# Minibinder variants against a Bacillales cell division protein

Target, a cell division protein from Bacillales (possibly a single domain of it): MEERQLGPISALILQGAVKLIELYYYALIARILLSWLPQLQGNRFAEFLFRITEPYLSIFRRFIPPLGMIDISPIVAFIAYRFLSGFLLDGLVQVFRFINV

Starting minibinder: SEEAQLYRQVRRFSDGEHLAELVRAVFGVIGEMAELVRQQRAVERRQEEEGPTEETDAELARLNREIMARDAQLPALVIADAGYREAVDANN

Predicted complex (target, then binder):
């Protein structure tokens, strides 16, 4: 199999996608950790994290019941994000094997 | 090369073996919590039928502590996943 270089557009898209996925990954981590660090909740950073992560997390909260008094939906959403991000990036790489610009 | 580095970054998100380990660890903890919650509900039902006793109050307190201890393990698993990705990058 001969080595195949990414075209400039393919490389830009893949690099952008990786960076955006990494950024949101760490935003989700920070949001999840805030639930165990109540002294950090209620500052402007926490409000920002809430605003950008709530659209994703609320989907899971609607469908995943709590265990006793504990909401496990954020950790389930984190696992789903790992699946979705990996699947998306792998798919993008496969597309660029066929359609490389 | 830049292309090799980019594919390495993709692999950090798509490492299926590590993802499977993370899933097993998280759902292992969740499974333990679910069993403790089931036990807690059984004790609560006994209290509804027989009234609270010192023994059932103590058992509920113990179960709640064990549930909270498992819940507290979950942030560590999230942090470990971030640390795994950092370690993989540093070794390449």

All structures and outcomes here were computed predictions, and none was measured in an experiment.

## Around target Glu22 and Tyr25

Mutant 1 combined the binder edits Y7M, V23A and R85H, and it outperformed the starting design in silico. Met7 kept the tyrosine's contact with target Val93 but not with Leu6. Ala23 lay against target Phe83 instead of Ile79, and binder Phe27 reached target Val76. His85 stayed on target Tyr25 but gave up the arginine's salt bridge to Glu22, which now had binder Glu86 nearby. No single edit could be credited, and all three were carried into the reference, the best design so far.

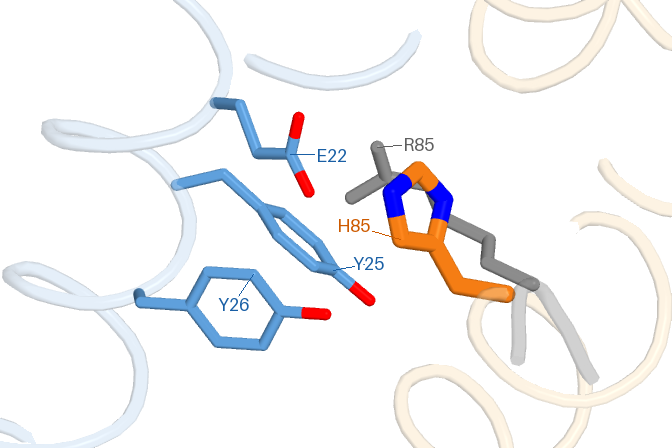
The R85H edit beside target Glu22, Tyr25 and Tyr26, with the old side chain in gray, the new one in orange and target residues in blue. Throughout, dashed lines are the polar contacts of just the one model drawn; only those that persist from model to model count as bonds in the text.

Mutant 2 carried F13I, A34I and V37M, and predicted affinity stayed about level. Ile13 retained the phenylalanine's packing against target Ile21, Glu22 and Leu89 and its backbone hydrogen bond to Arg82, while exchanging Tyr25 for Ser85. Ile34 remained on target Leu67, as did Met37, which touched target Ile70 in place of Gly68. These nonpolar replacements apparently did similar work, and the reference was unchanged.

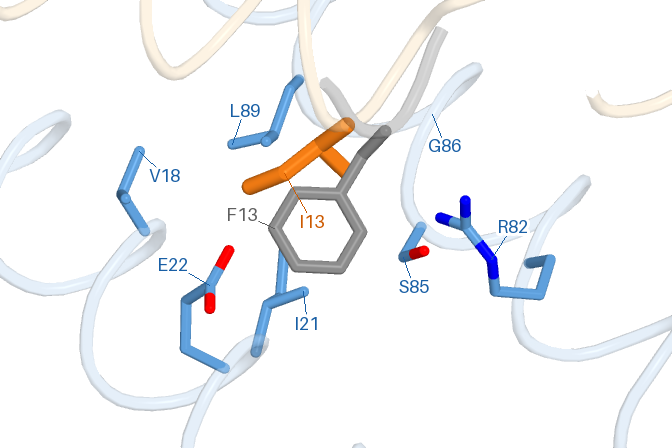
The F13I edit among target Ile21, Glu22, Arg82, Ser85 and Leu89.

Mutant 3, D89E alone, was predicted to be harmless. Binder Asp89 had no steady partner, whereas the longer glutamate brought its negative charge close to target Glu22. Elsewhere, binder Ser14 went from packing against target Gly86 to hydrogen bonding with its backbone. Any repulsion seemed small or offset, and the edit was not kept.

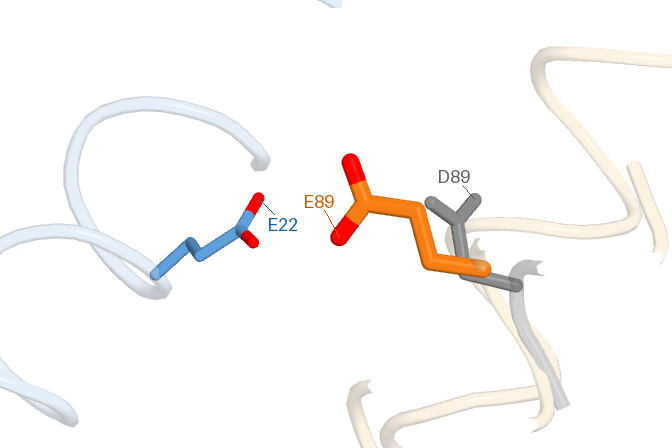
The D89E edit with target Glu22.

## Target Trp36 and the N-terminal loop

Mutant 4 introduced L19S, I67M and P75I and finished about even with the reference in the prediction. Ser19 held on to target Phe83 but lost the leucine's contact with Arg82. Met67 settled against target Leu67 and Ile70, where the isoleucine had only grazed Ile70. Ile75 rested on target Trp36, as the proline had. Gains and losses in packing may have cancelled, and the reference stood.

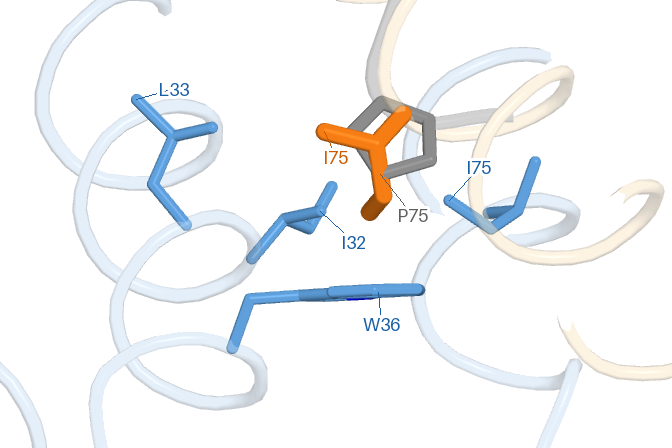
The P75I edit near target Ile32, Leu33, Trp36 and Ile75.

With E3V, mutant 5 made no real difference to predicted affinity. Binder Glu3 had touched target Gln5 and Leu6, hydrogen bonded to the Leu6 backbone and formed a salt bridge with Arg97. Valine kept only the Leu6 packing. Those polar contacts therefore seemed to add little, perhaps because water competes well for them. Glu3 was retained.

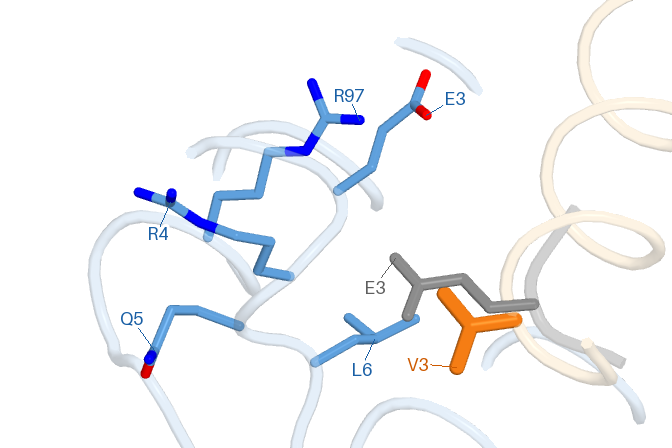
The E3V edit with target Arg4, Gln5, Leu6 and Arg97.

With P75T, mutant 6 increased predicted affinity. Thr75 lay against target Trp36 just as the proline had, and added a hydrogen bond to it. Removing a proline may also have relaxed the binder's third helix. However, isoleucine had removed it too without a net gain, albeit alongside other edits, so the hydrogen bond was the likelier explanation. This mutant became the reference.

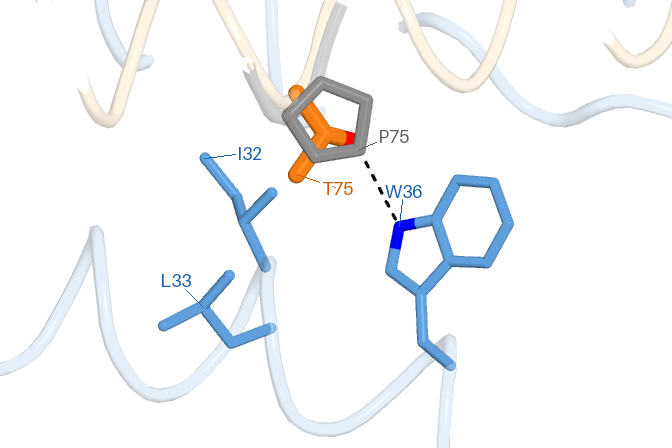
The P75T edit beside target Ile32, Leu33 and Trp36.

Mutant 7 brought together R12S, D71Y and H85R, and came out ahead in the prediction. Asp71 had touched only target Ile70. Tyr71 spread across target Trp36, Ile70 and Ile75 and hydrogen bonded to Ser35, while binder Met68 also gained contact with that tryptophan. An aromatic ring with a polar tip plausibly suited this greasy patch better than a carboxylate.

Ser12 gave up the arginine's salt bridge to target Glu22 and made a backbone hydrogen bond to target Arg82. The restored Arg85 took over the pairing with Glu22 and lay along target Tyr25 and Arg82. The contributions could not be separated, and all three edits entered the reference.

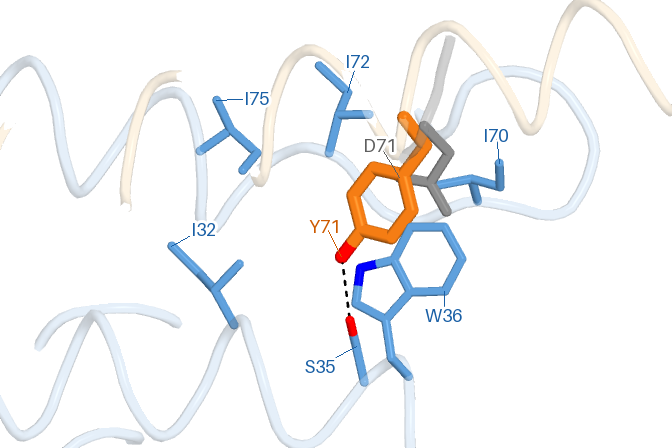
The D71Y edit among target Ser35, Trp36, Ile70 and Ile75.

## Around target Phe78 and Arg82

Mutant 8 carried V78L and performed much like the reference in silico. Binder Val78 had sat against target Ile29, Ile32 and Phe78. Leucine kept Phe78 but turned from the other residues to Ile75, and binder Thr75 lost its packing on target Trp36. The extra carbon appeared to redistribute contacts without improving the fit, so valine stayed.

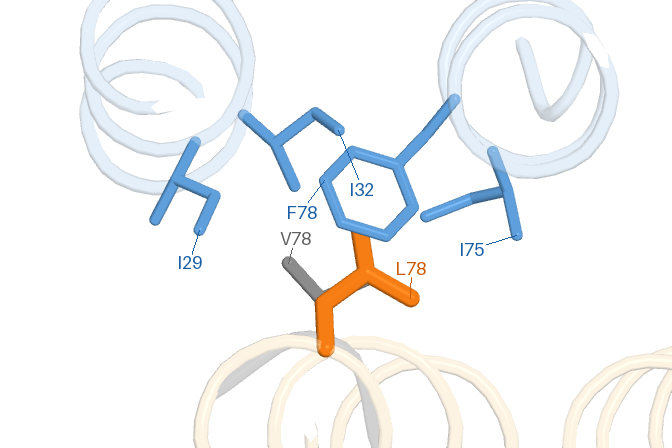
The V78L edit with target Ile29, Ile32, Ile75 and Phe78.

Mutant 9, made of A23M, M68L and D81Y, underperformed in silico. Met23 added target Ile79 to the existing Phe83 contact, and Leu68 kept target Trp36 but lost Ile70. Binder Asp81 had formed hydrogen bonds to target Tyr25 and a salt bridge with Arg82. Tyr81 still lay against target Phe78 and Arg82 and hydrogen bonded to the arginine, but the charge pairing and the bonds to Tyr25 were gone. Binder Phe13 also lost target Tyr25 and its backbone bond to Arg82. Disruption of this polar network was a likely cause, though D81Y was not tested alone. The edits were dropped.

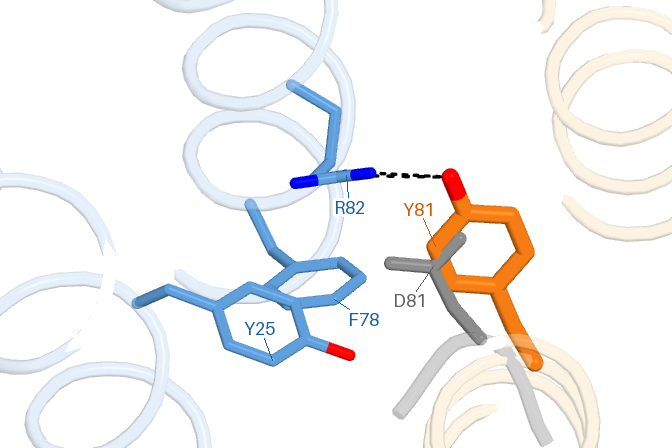
The D81Y edit beside target Tyr25, Phe78 and Arg82.

## The edges near target Gly68 and Glu22

In mutant 10, R24G, Q40R and D89A were together predicted to be harmless. Binder position 24 had no stable contact as either arginine or glycine, and Arg40 merely brushed target Gly68. Ala89 removed the aspartate, which in this reference lay near the like charge of target Glu22. Binder Arg85 shifted its packing from target Arg82 to Glu22. The edited sites seemed too peripheral to matter much, and none of the edits was adopted.

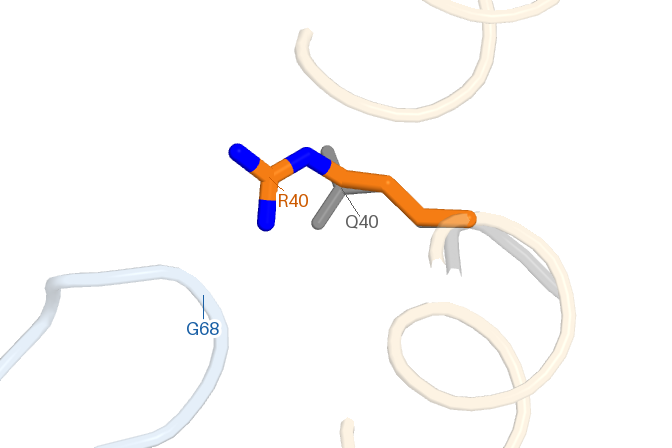
The Q40R edit with target Gly68.

Mutant 11 tested D89V alone, and predicted affinity held steady. Valine removed the negative charge near target Glu22 and found no lasting contact of its own. Together with the glutamate and alanine results, this suggested that charge at binder position 89 mattered little. The reference kept Asp89.

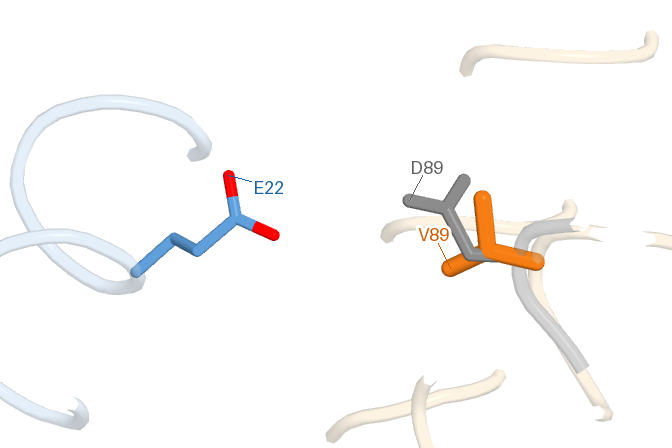
The D89V edit near target Glu22.

Mutant 12 combined I30M, I67Q and R85K, and roughly tied with the reference in the prediction. Met30 moved from target Ile72 to Val76, which binder Phe27 no longer touched. Gln67 only skimmed the target loop at Leu67, Gly68 and Ile70. Lys85 preserved the salt bridge to target Glu22 and the packing on Tyr25, suggesting that either long, positive side chain could serve there. The edits were not carried forward.

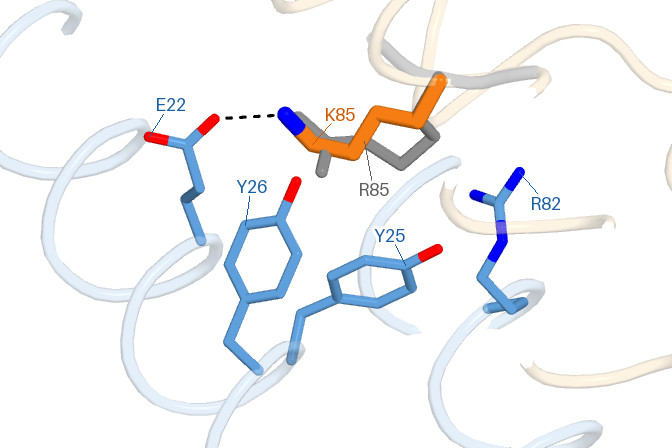
The R85K edit with target Glu22, Tyr25, Tyr26 and Arg82.

## Along the target from Leu6 to Trp36

For mutant 13, with E3F, I30V and R85Y, predicted affinity decreased. Phe3 touched target Leu6 but lost Gln5 and the backbone hydrogen bond, while Val30 stayed on target Ile72. Tyr85 lay against target Glu22, Tyr25 and Tyr26, with a hydrogen bond replacing the salt bridge, and binder Ala82 lost its packing on Tyr25.

Since valine had been tolerated at binder position 3, the lost salt bridge was a reasonable suspect. His85 had also lacked it in mutant 1, but binder Arg12 was then still paired with target Glu22. The other edits could not be ruled out, and the reference stood.

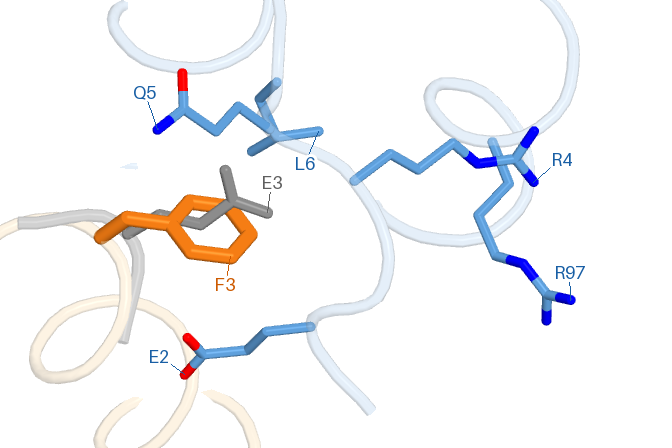
The E3F edit near target Arg4, Gln5, Leu6 and Arg97.

Mutant 14 carried L6V, L19N and R41D and came out neither ahead nor behind in the prediction. Val6 kept the leucine's contacts with target Leu14 and Gln15. Asn19 remained against target Arg82 and Phe83 and added a hydrogen bond to the arginine, while Asp41 lost only a glancing contact with target Gly68. Hydrogen bonds also appeared from binder Glu2 to target Gln15 and from binder His18 to target Arg82. Lost packing by binder Ala82 and Arg85 may have offset these additions, and the edits were set aside.

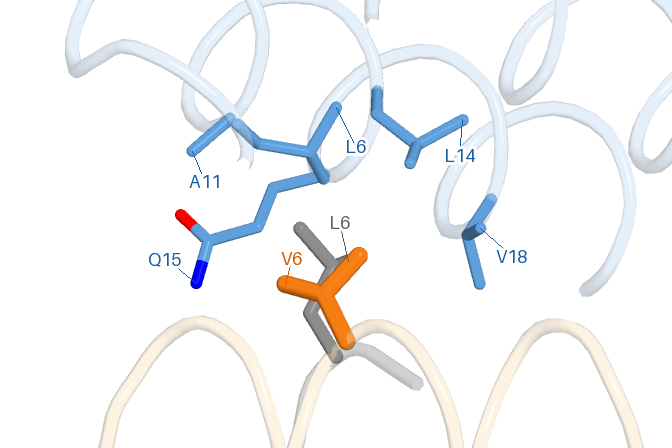
The L6V edit among target Ala11, Leu14, Gln15 and Val18.

Mutant 15 carried L6P, Y71A and D81R and fell far behind in the prediction. The binder could not be placed reliably on the target, so only the old contacts offered clues. Proline could have distorted the first helix where Leu6 had met target Leu14 and Gln15. Alanine removed the ring that had covered target Trp36, Ile70 and Ile75. Arg81 put a positive charge where aspartate had paired with target Arg82. Any or all of these could have contributed, and none was kept.

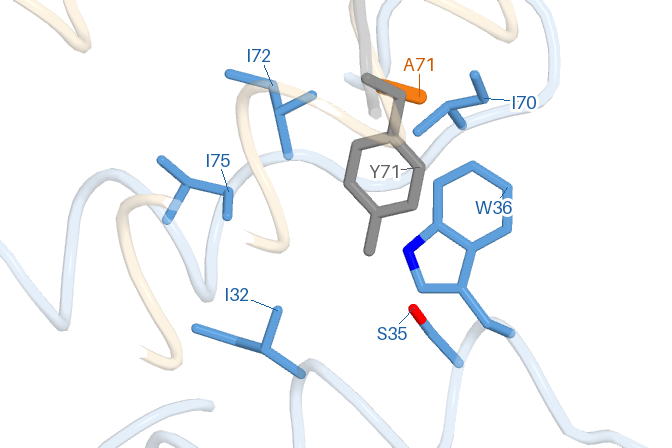
The Y71A edit, laid onto the reference pose, with target Ser35, Trp36, Ile70 and Ile75.

Mutant 16, the single edit I79F, left predicted affinity essentially unchanged. Phe79 kept the isoleucine's contact with target Leu33 and extended to Ile29, and binder Tyr71 gained packing against target Ser35. The contacts did not explain why this added packing brought no benefit. Binder Ile79 was retained.

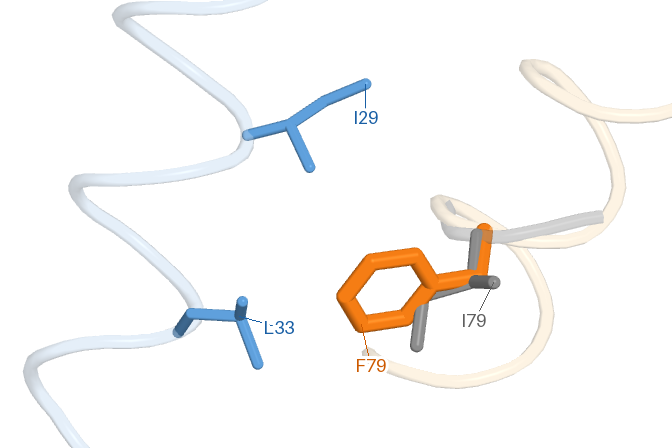
The I79F edit beside target Ile29 and Leu33.

## The whole interface

The best design overall was mutant 7, which far outperformed the start in silico and had a confidently predicted interface. It differed from the start by Y7M, R12S, V23A, D71Y and P75T, with position 85 back at arginine.

Final sequence: SEEAQLMRQVRSFSDGEHLAELARAVFGVIGEMAELVRQQRAVERRQEEEGPTEETDAELARLNREIMARYAQLTALVIADAGYREAVDANN

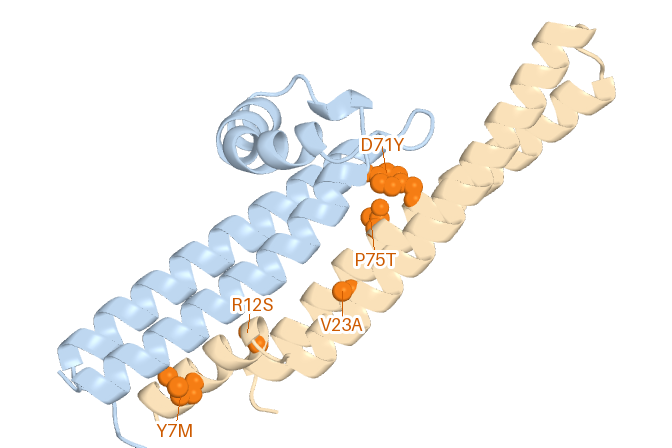
The final complex, with the target in pale blue, the binder in pale orange and the side chains that differ from the start as orange spheres.

The predictions favored a broad nonpolar face with a few well-placed polar groups. Binder Leu6, Val10 and Phe13 covered target Leu14, Ile21 and Leu89, the second helix ran from target Phe83 to Leu67, and binder Val78 and Ile79 met target Ile29, Leu33 and Phe78. Nonpolar swaps were often tolerated on these surfaces, but extra bulk brought no predicted gain.

Near target Trp36, the predictions favored side chains that could both pack and hydrogen bond. Threonine at binder position 75 was the only edit predicted to help on its own, while the support for Tyr71 came from combined edits. Around target Glu22, Tyr25 and Arg82, they favored complementary charges: aspartate at binder position 81 and a positive partner for target Glu22, supplied by arginine or lysine at position 85.

The changes to avoid, all inferred from combined edits, were a bulky or positive residue at binder position 81, leaving target Glu22 without a salt bridge, stripping the ring from position 71 and placing proline in the first helix. Adjusting peripheral charges at binder positions 24, 40, 41 and 89 made little difference to predicted affinity.